Mutating a minibinder against a bacterial MoaD/ThiS family protein

The target is a MoaD/ThiS family protein from bacteria.

Target sequence: MKVKVKFFATFRELFGGEAKEVELGSGSNIQDLLNLLCDSRQRRQEIFDRSGKLRPYIKILKNGRDIKFLEGVRIELEGEPIQFLGGIHAKLADGDMVAIFPPVGGG

Starting binder sequence: QPPELSVEELEAALKEAERLMVALARGEDPAGDWSPEERRRMIEALREWWDELRRELRRRRAQ

Structure prediction before any mutation:
């Protein structure tokens, strides 16, 4: 499947342009896309922390919608929801458009 | 800590966000194939990001 990715601000320079068309295997998700895009240490360090998690305050949209609000996996403790892991696990489909924005400043 | 954009990078990003919001509102998106609904969501997301950039610039200029 093919996904179009748009990069903003300093990410344009980091990823070599304003947009890329990326080919992915069927059933791929946002994490798979990011792993493919981050094919250098510099790219990985800007996107992921040392434990391999998405760095805080990076904003990612799928088809104009922030992936934090997409369907995903809820983590519960004692029946109480304590975390929502939908974001980076959101599935991609052919023709999807992904926009990636760098953090603006510290939290 | 995440890396910070410089003042120059913040100013450039503001102009980029403003320019893109106007283009999308006019139905112009040279790289996009978004539906009208997707364009509207993108404009909203750009406005939120623009607000973050503007707040950060004000914060730095107050120092």
């Amino acid at each position: 499947m093919k996904v179009k990715v748009k990069f903003f601000a300093t990410f344009r320079e980091l990823f070599g342009g304003e947009a890329k068309e990326v080919e992915l295997g069927s059933g791929s998700n946002i994490q798979d896309l990011l792993n493919l895009l981050c094919d250098s240490r510099q790219r990985r360090q800007e996107i992921f922390d040392r434990s391999g998690k998405l760095r805080p305050y990076i904003k990612i949209l799928k088809n104009g919608r922030d992936i934090k609000f997409l369907e995903g996996v809820r983590i519960e403790l004692e029946g109480e929801p304590i975390q929502f892991l939908g974001g980076i696990h959101a599935k991609l489909a052919d023709g999807d458009m992904v926009a990636i924005f760098p953090p603006v400043g510290g939290g | 800590q995440p890396p910070e954009l410089s003042v120059e990078e913040l100013e450039a990003a503001l102009k980029e966000a403003e320019r893109l919001m106007v283009a999308l509102a006019r139905g112009e998106d040279p790289a996009g194939d978004w539906s009208p609904e997707e364009r509207r969501r993108m404009i909203e997301a750009l406005r939120e990001w623009w607000d973050e950039l503007r707040r950060e610039l004000r914060r730095r200029r107050a120092q």

All structures and binding effects described here are computed rather than measured.

Does A45V in the binder improve or worsen binding to the target?

Prediction: It worsens it. A45, in the binder's second helix, rests against target L61, and with valine the binder can no longer be placed reliably on the target. A branched side chain may be too bulky here. The starting binder remains the parent sequence, the one on which the next design is built.

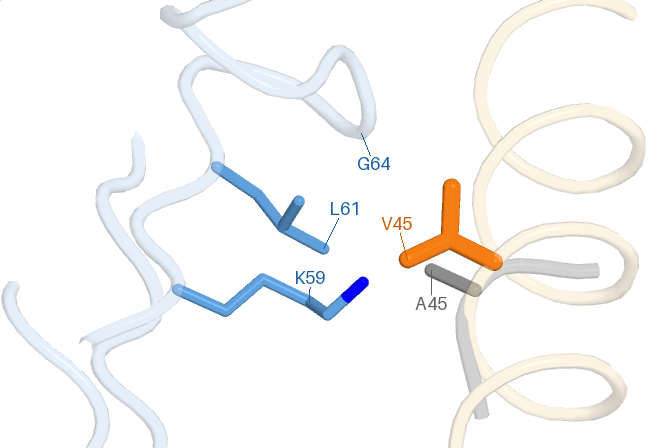
A45V beside target K59, L61 and G64, with the old side chain gray, the new one orange and target residues blue. These views use one predicted model apiece and draw its polar contacts as dashes; the discussion ignores those that don't recur across predictions.

L10M/E56R would impair recognition of the target. True?

Prediction: True. In the parent sequence, L10 in the first helix only grazes target V104, while E56 in the second lies against it. The double mutant has no dependable binding arrangement, and the loss cannot be assigned to either mutation alone. Neither is kept.

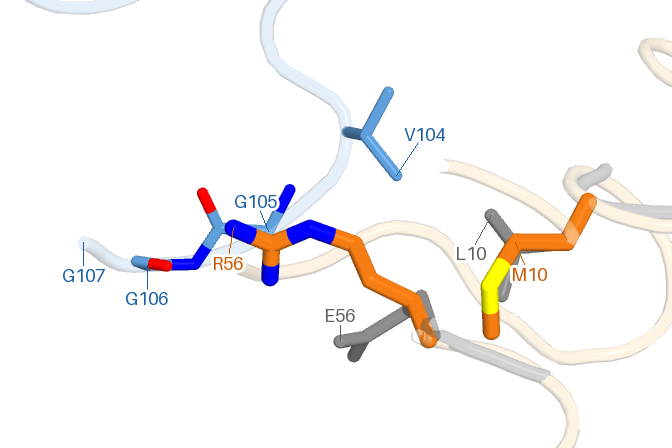
L10M/E56R overlaid on the earlier design's pose, near target V104, G105, G106 and G107.

Will the target be bound less tightly after E38I?

Prediction: No, more tightly. Both side chains touch target N63 from the second helix. Elsewhere, binder R41 gains a hydrogen bond to the N63 backbone, while binder D29 and D33 lose their salt bridges to target K6 and K4, and binder M42 leaves target F8. A nonpolar residue probably suits this spot, near target M97, better than a charge that is costly to shield from water. E38I joins the parent sequence.

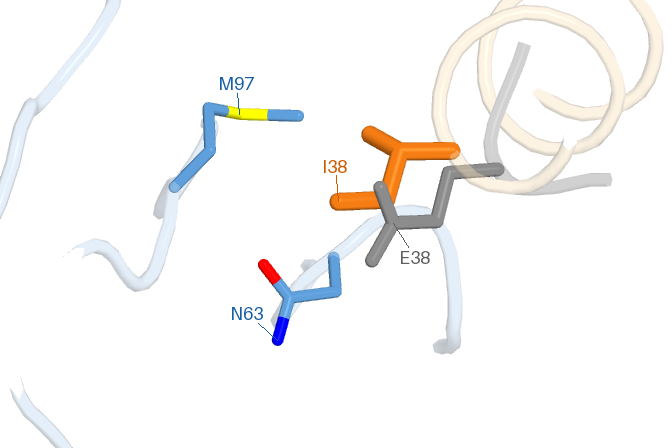
E38I with target N63 and M97.

Does L53M weaken binding?

Prediction: Yes, it does. Methionine still meets target V104 from the second helix, but binder R41 loses its hydrogen bond to target N63, and binder M42 trades target G64 for A99. The less flexible leucine may seat the helix better. L53 stays.

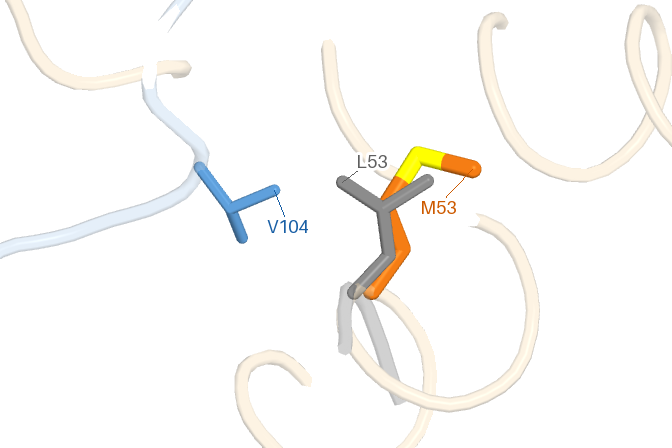
L53M with target V104.

How does predicted affinity change with Q1S/L20D?

Prediction: It rises. In the first helix, L20 leans on target F8, whereas D20 forms a salt bridge with target R12. At the binder's N-terminus, Q1 brushes target R55 and S1 makes no lasting contact. Binder M42 also picks up target A99, and binder W49 adds target P102 and V104. The new charge pair is a plausible cause, although neither mutation is tested alone. Both enter the parent sequence.

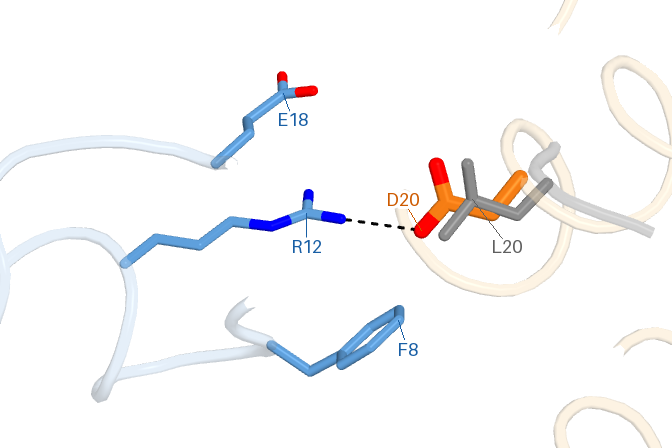
L20D with target F8, R12 and E18.

Does R60S improve or worsen binding to the target?

Prediction: It worsens it greatly. R60, late in the second helix, only skims target V104 and G105, and serine has no steady partner. Binder E4 loses target G105 and G106, and binder L5 loses target T10. Binder P2 gains target Y57, and binder R19 pairs with target E18 but approaches the like-charged R12. The faint contacts of R60 hardly explain so large a drop, so it may help position the binder's N-terminal loop. R60 stays.

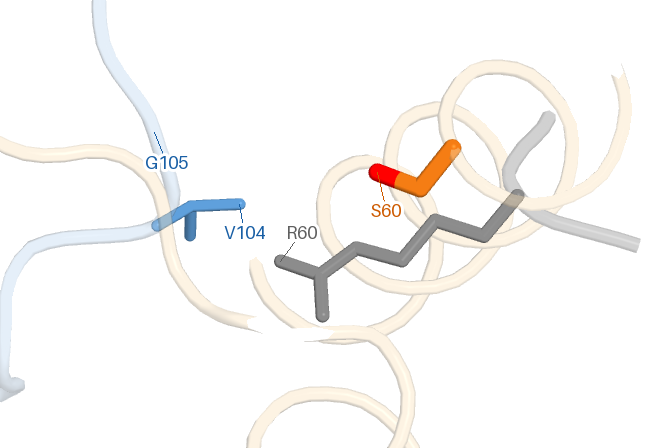
R60S with target V104 and G105.

L5M would impair recognition of the target. True?

Prediction: Not true; recognition improves. From the binder's N-terminal loop, leucine touches only target T10, while methionine reaches target A9, T10, P102 and V104. Its longer, flexible side chain appears to fill this largely nonpolar patch, outweighing the loss of a hydrogen bond from binder E4 to the backbone of target G106. L5M is carried forward.

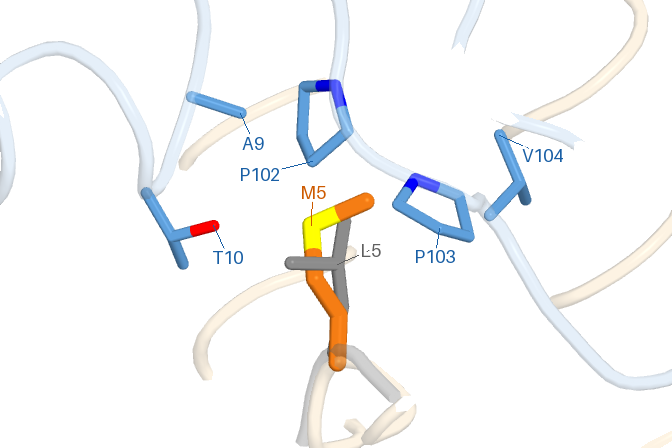
L5M with target A9, T10, P102, P103 and V104.

Will the target be bound less tightly after E4P?

Prediction: No, about equally tightly. Proline lies against target G105 just as glutamate does, which suggests that this loop position has little need of a charge. The parent sequence keeps E4.

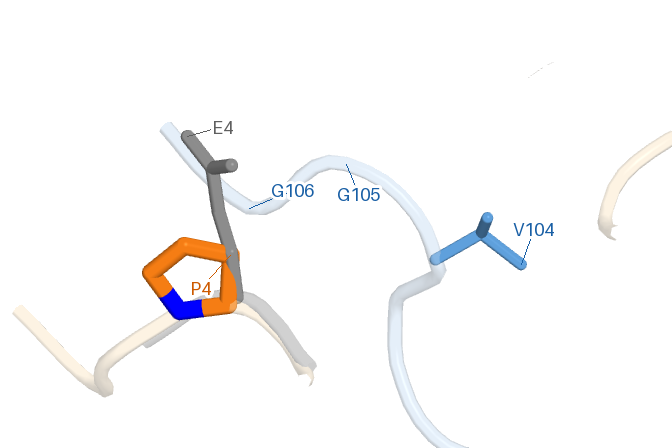
E4P with target V104, G105 and G106.

Does A31D weaken binding?

Prediction: No, binding looks unaffected. A31, in the loop between the binder's helices, touches target K6. Aspartate makes a salt bridge with that lysine, along with packing and a backbone hydrogen bond to target K4, while binder A13 loses target A9. The cost of stripping water from the carboxylate may cancel the gains. The mutation is not kept.

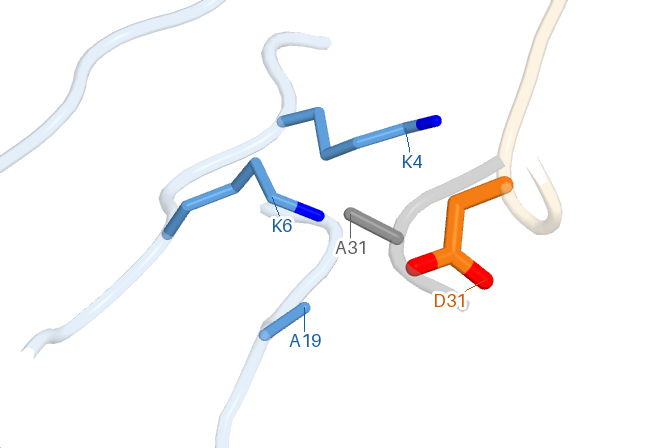
A31D with target K4, K6 and A19.

What happens to predicted affinity with S1A/D29E?

Prediction: It falls. Binder position 1 at most grazes target R55 with either residue. In the current parent sequence, loop residue D29 again forms a salt bridge with target K6, but E29 finds no stable partner. Binder R19 also moves near the positive charge of target R12. The longer glutamate may misplace its carboxylate, though this design does not separate the two mutations. Both are dropped.

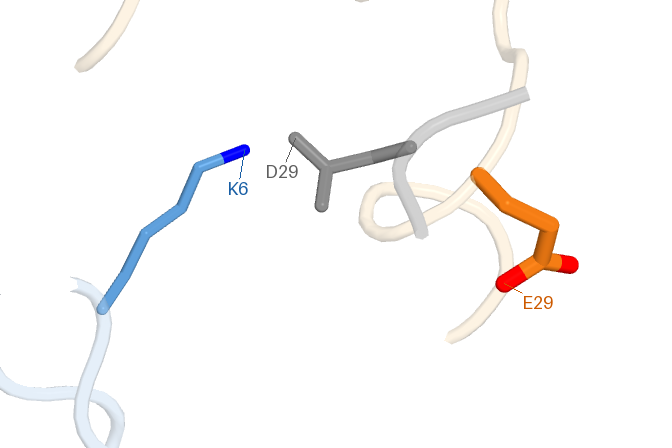
D29E with target K6.

Does E56D improve or worsen binding to the target?

Prediction: It worsens it sharply. Aspartate still touches target V104 from the second helix. Binder A13 loses target A9, while binder M42 and A45 gain target F8 and L61, respectively. These shifts do not explain the size of the drop. Since the charge is unchanged, glutamate's reach or its greater preference for helices may be what matters. E56 stays.

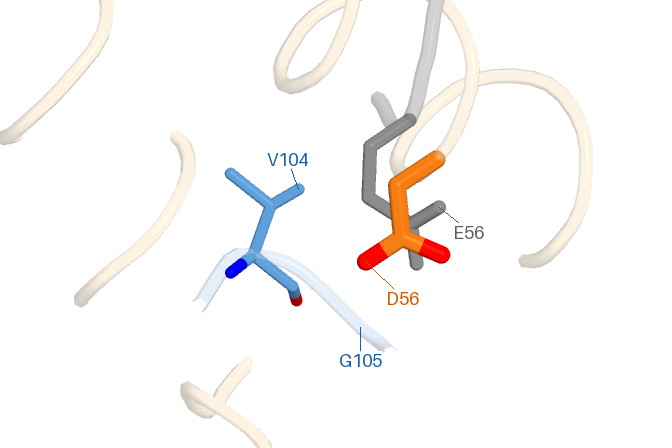
E56D with target V104 and G105.

E4D/G32D would impair recognition of the target. True?

Prediction: Not true; recognition stays about steady. Binder D4 preserves the contact with target G105. In the loop between the helices, G32 scarcely reaches target K4, and D32 makes no lasting contact, so an acid near a lysine does not guarantee a salt bridge. The parent sequence is unchanged.

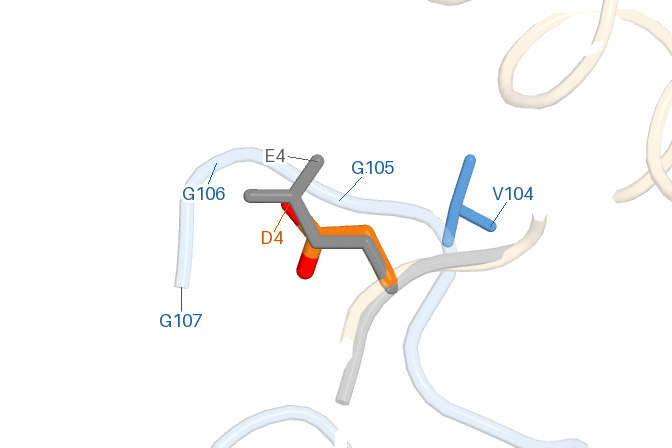
E4D with target V104, G105, G106 and G107.

Will the target be bound less tightly after I38L?

Prediction: No, about as tightly as before. Leucine keeps target N63 and adds target M97, but binder D29 loses its salt bridge to target K6, and binder M42 loses target G64 and A99. Either aliphatic side chain seems to serve here. The parent sequence retains I38.

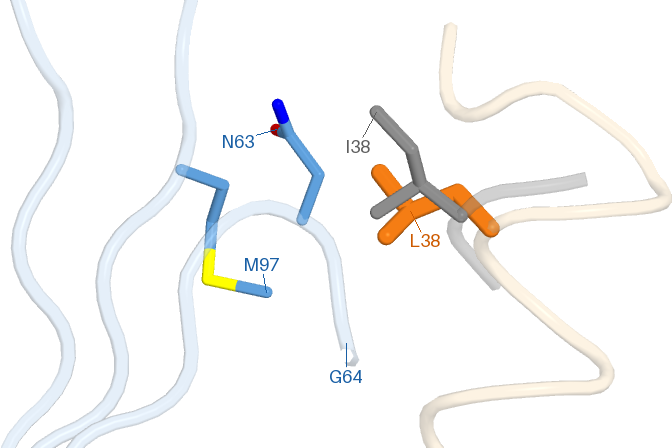
I38L with target N63, G64 and M97.

Does I38Y/E56Y weaken binding?

Prediction: Yes, severely. In the parent sequence, I38 and E56 meet target N63 and V104 from opposite ends of the second helix. With both tyrosines, the modelled complex is too uncertain to read. One or both rings may be too large for their sites, and neither is kept.

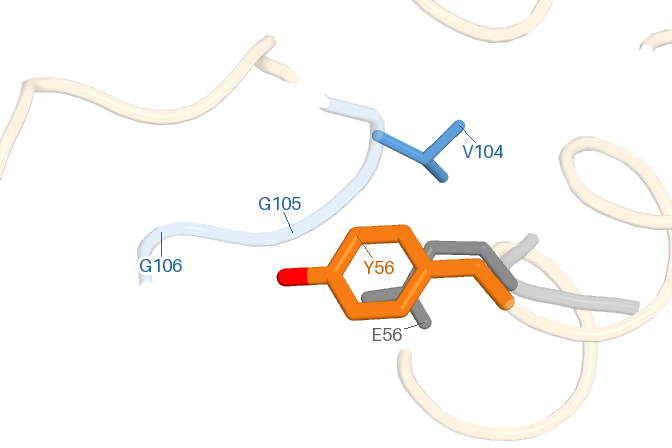
E56Y with target V104, G105 and G106.

How does predicted affinity respond to E56N?

Prediction: It falls. Asparagine keeps target V104 and adds a hydrogen bond to the backbone of target G105. Binder P2 and E52 gain target Y57 and V104, respectively, while binder A13 loses target A9. The contacts alone do not account for the decline. Like aspartate, asparagine is shorter than glutamate and less suited to a helix, which could explain both results. E56 stays.

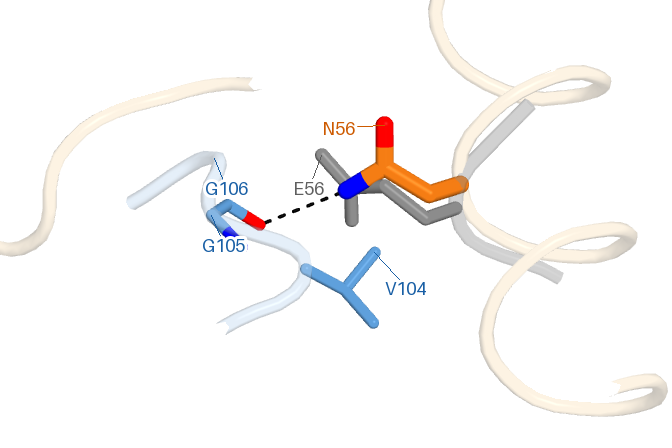
E56N with target V104, G105 and G106.

Does A31S improve or worsen binding to the target?

Prediction: It improves it. Serine keeps alanine's packing against target K6 and adds a hydrogen bond to it, plus a backbone hydrogen bond to target K4. Binder E4 regains its bond to the backbone of target G106, although binder A13 loses target A9 and binder R41 loses its bond to target N63. A small hydroxyl may engage this strand at a lower desolvation cost than aspartate does. A31S joins the parent sequence.

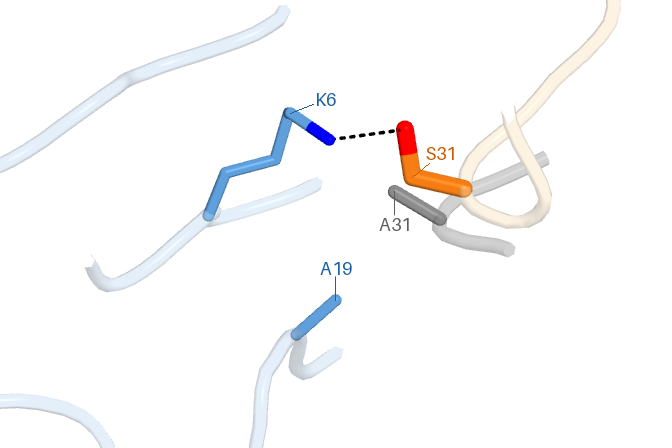
A31S with target K6 and A19.

P2G would impair recognition of the target. True?

Prediction: Not true; recognition is about the same. P2, in the binder's N-terminal loop, rests on target R55. Glycine gives up that contact, while binder E4 gains one with target G105. The proline contact therefore seems dispensable, but the mutation brings no clear benefit and is not kept.

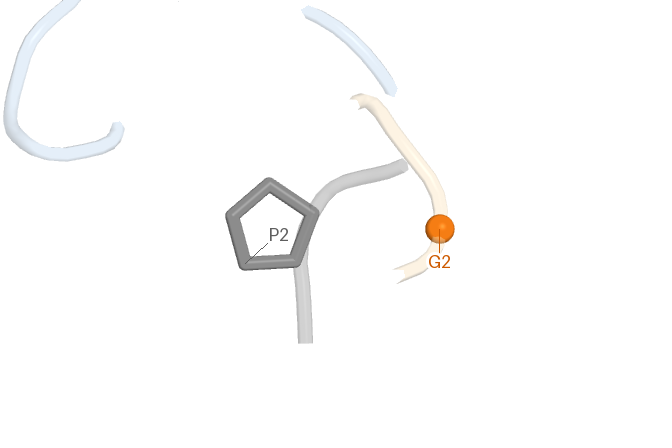
P2G, with the old binder overlaid on the new pose and no target residue near enough to be drawn.

Does L46Q weaken binding?

Prediction: Yes, greatly. L46, in the middle of the second helix, sits against target F8 and F101, and with glutamine no reliable complex emerges. A polar amide probably cannot satisfy its hydrogen bonds against these aromatic rings. L46 stays.

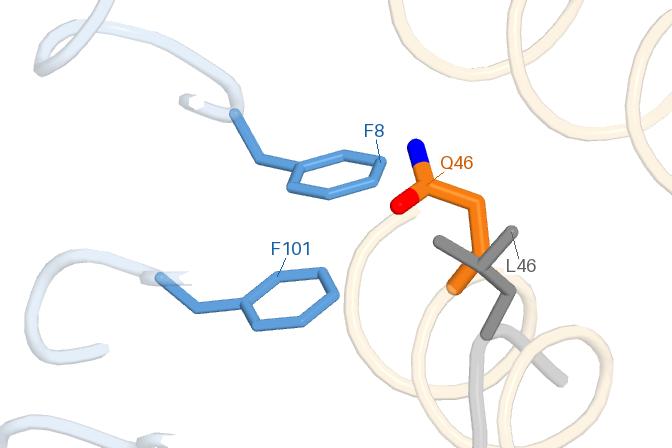
L46Q with target F8 and F101.

The best design overall carries Q1S/L5M/L20D/A31S/E38I. It is predicted to bind far better than the starting binder, and its interface is modelled with confidence.

Final binder sequence: SPPEMSVEELEAALKEAERDMVALARGEDPSGDWSPEIRRRMIEALREWWDELRRELRRRRAQ

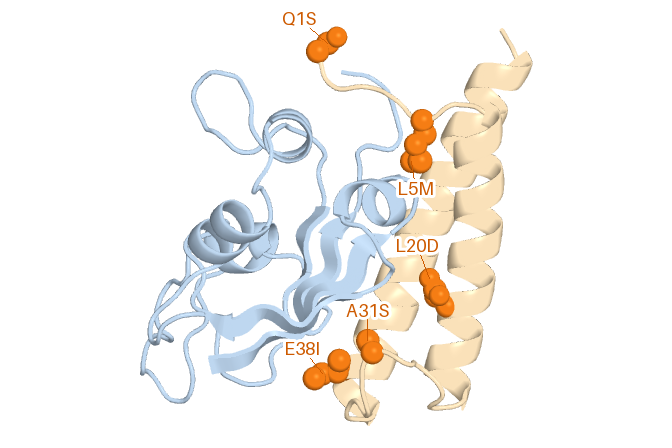
The whole final complex, with the target pale blue, the binder pale orange and the side chains that differ from the start as orange spheres.

Against this target, the predictions favor a nonpolar face on the binder's second helix. Binder L46 and W49 cover target F8 and F101, binder M42 lies on target L61, G64, M97 and A99, and binder L53 meets target V104, though M42 and W49 are never varied. Position 38 does better with isoleucine or leucine than with glutamate, and position 45 prefers the small alanine to valine. In the N-terminal loop, methionine at position 5 extends the packing across target A9, T10, P102 and V104.

Around this core, the predictions favor well-placed polar partners for the target's basic residues: binder E16 and D20 for target R12, binder D29 for target K6, and a small, neutral serine at binder position 31 for target K4 and K6. The support for D20 and D29 comes from paired mutations. Binder positions 2, 4 and 32 tolerate the replacements tried. The changes to avoid, by these predictions, are a polar residue at 46, added bulk at 45, methionine at 53, and shorter side chains in place of E56 or R60, which both appear to matter more than their modest contacts suggest.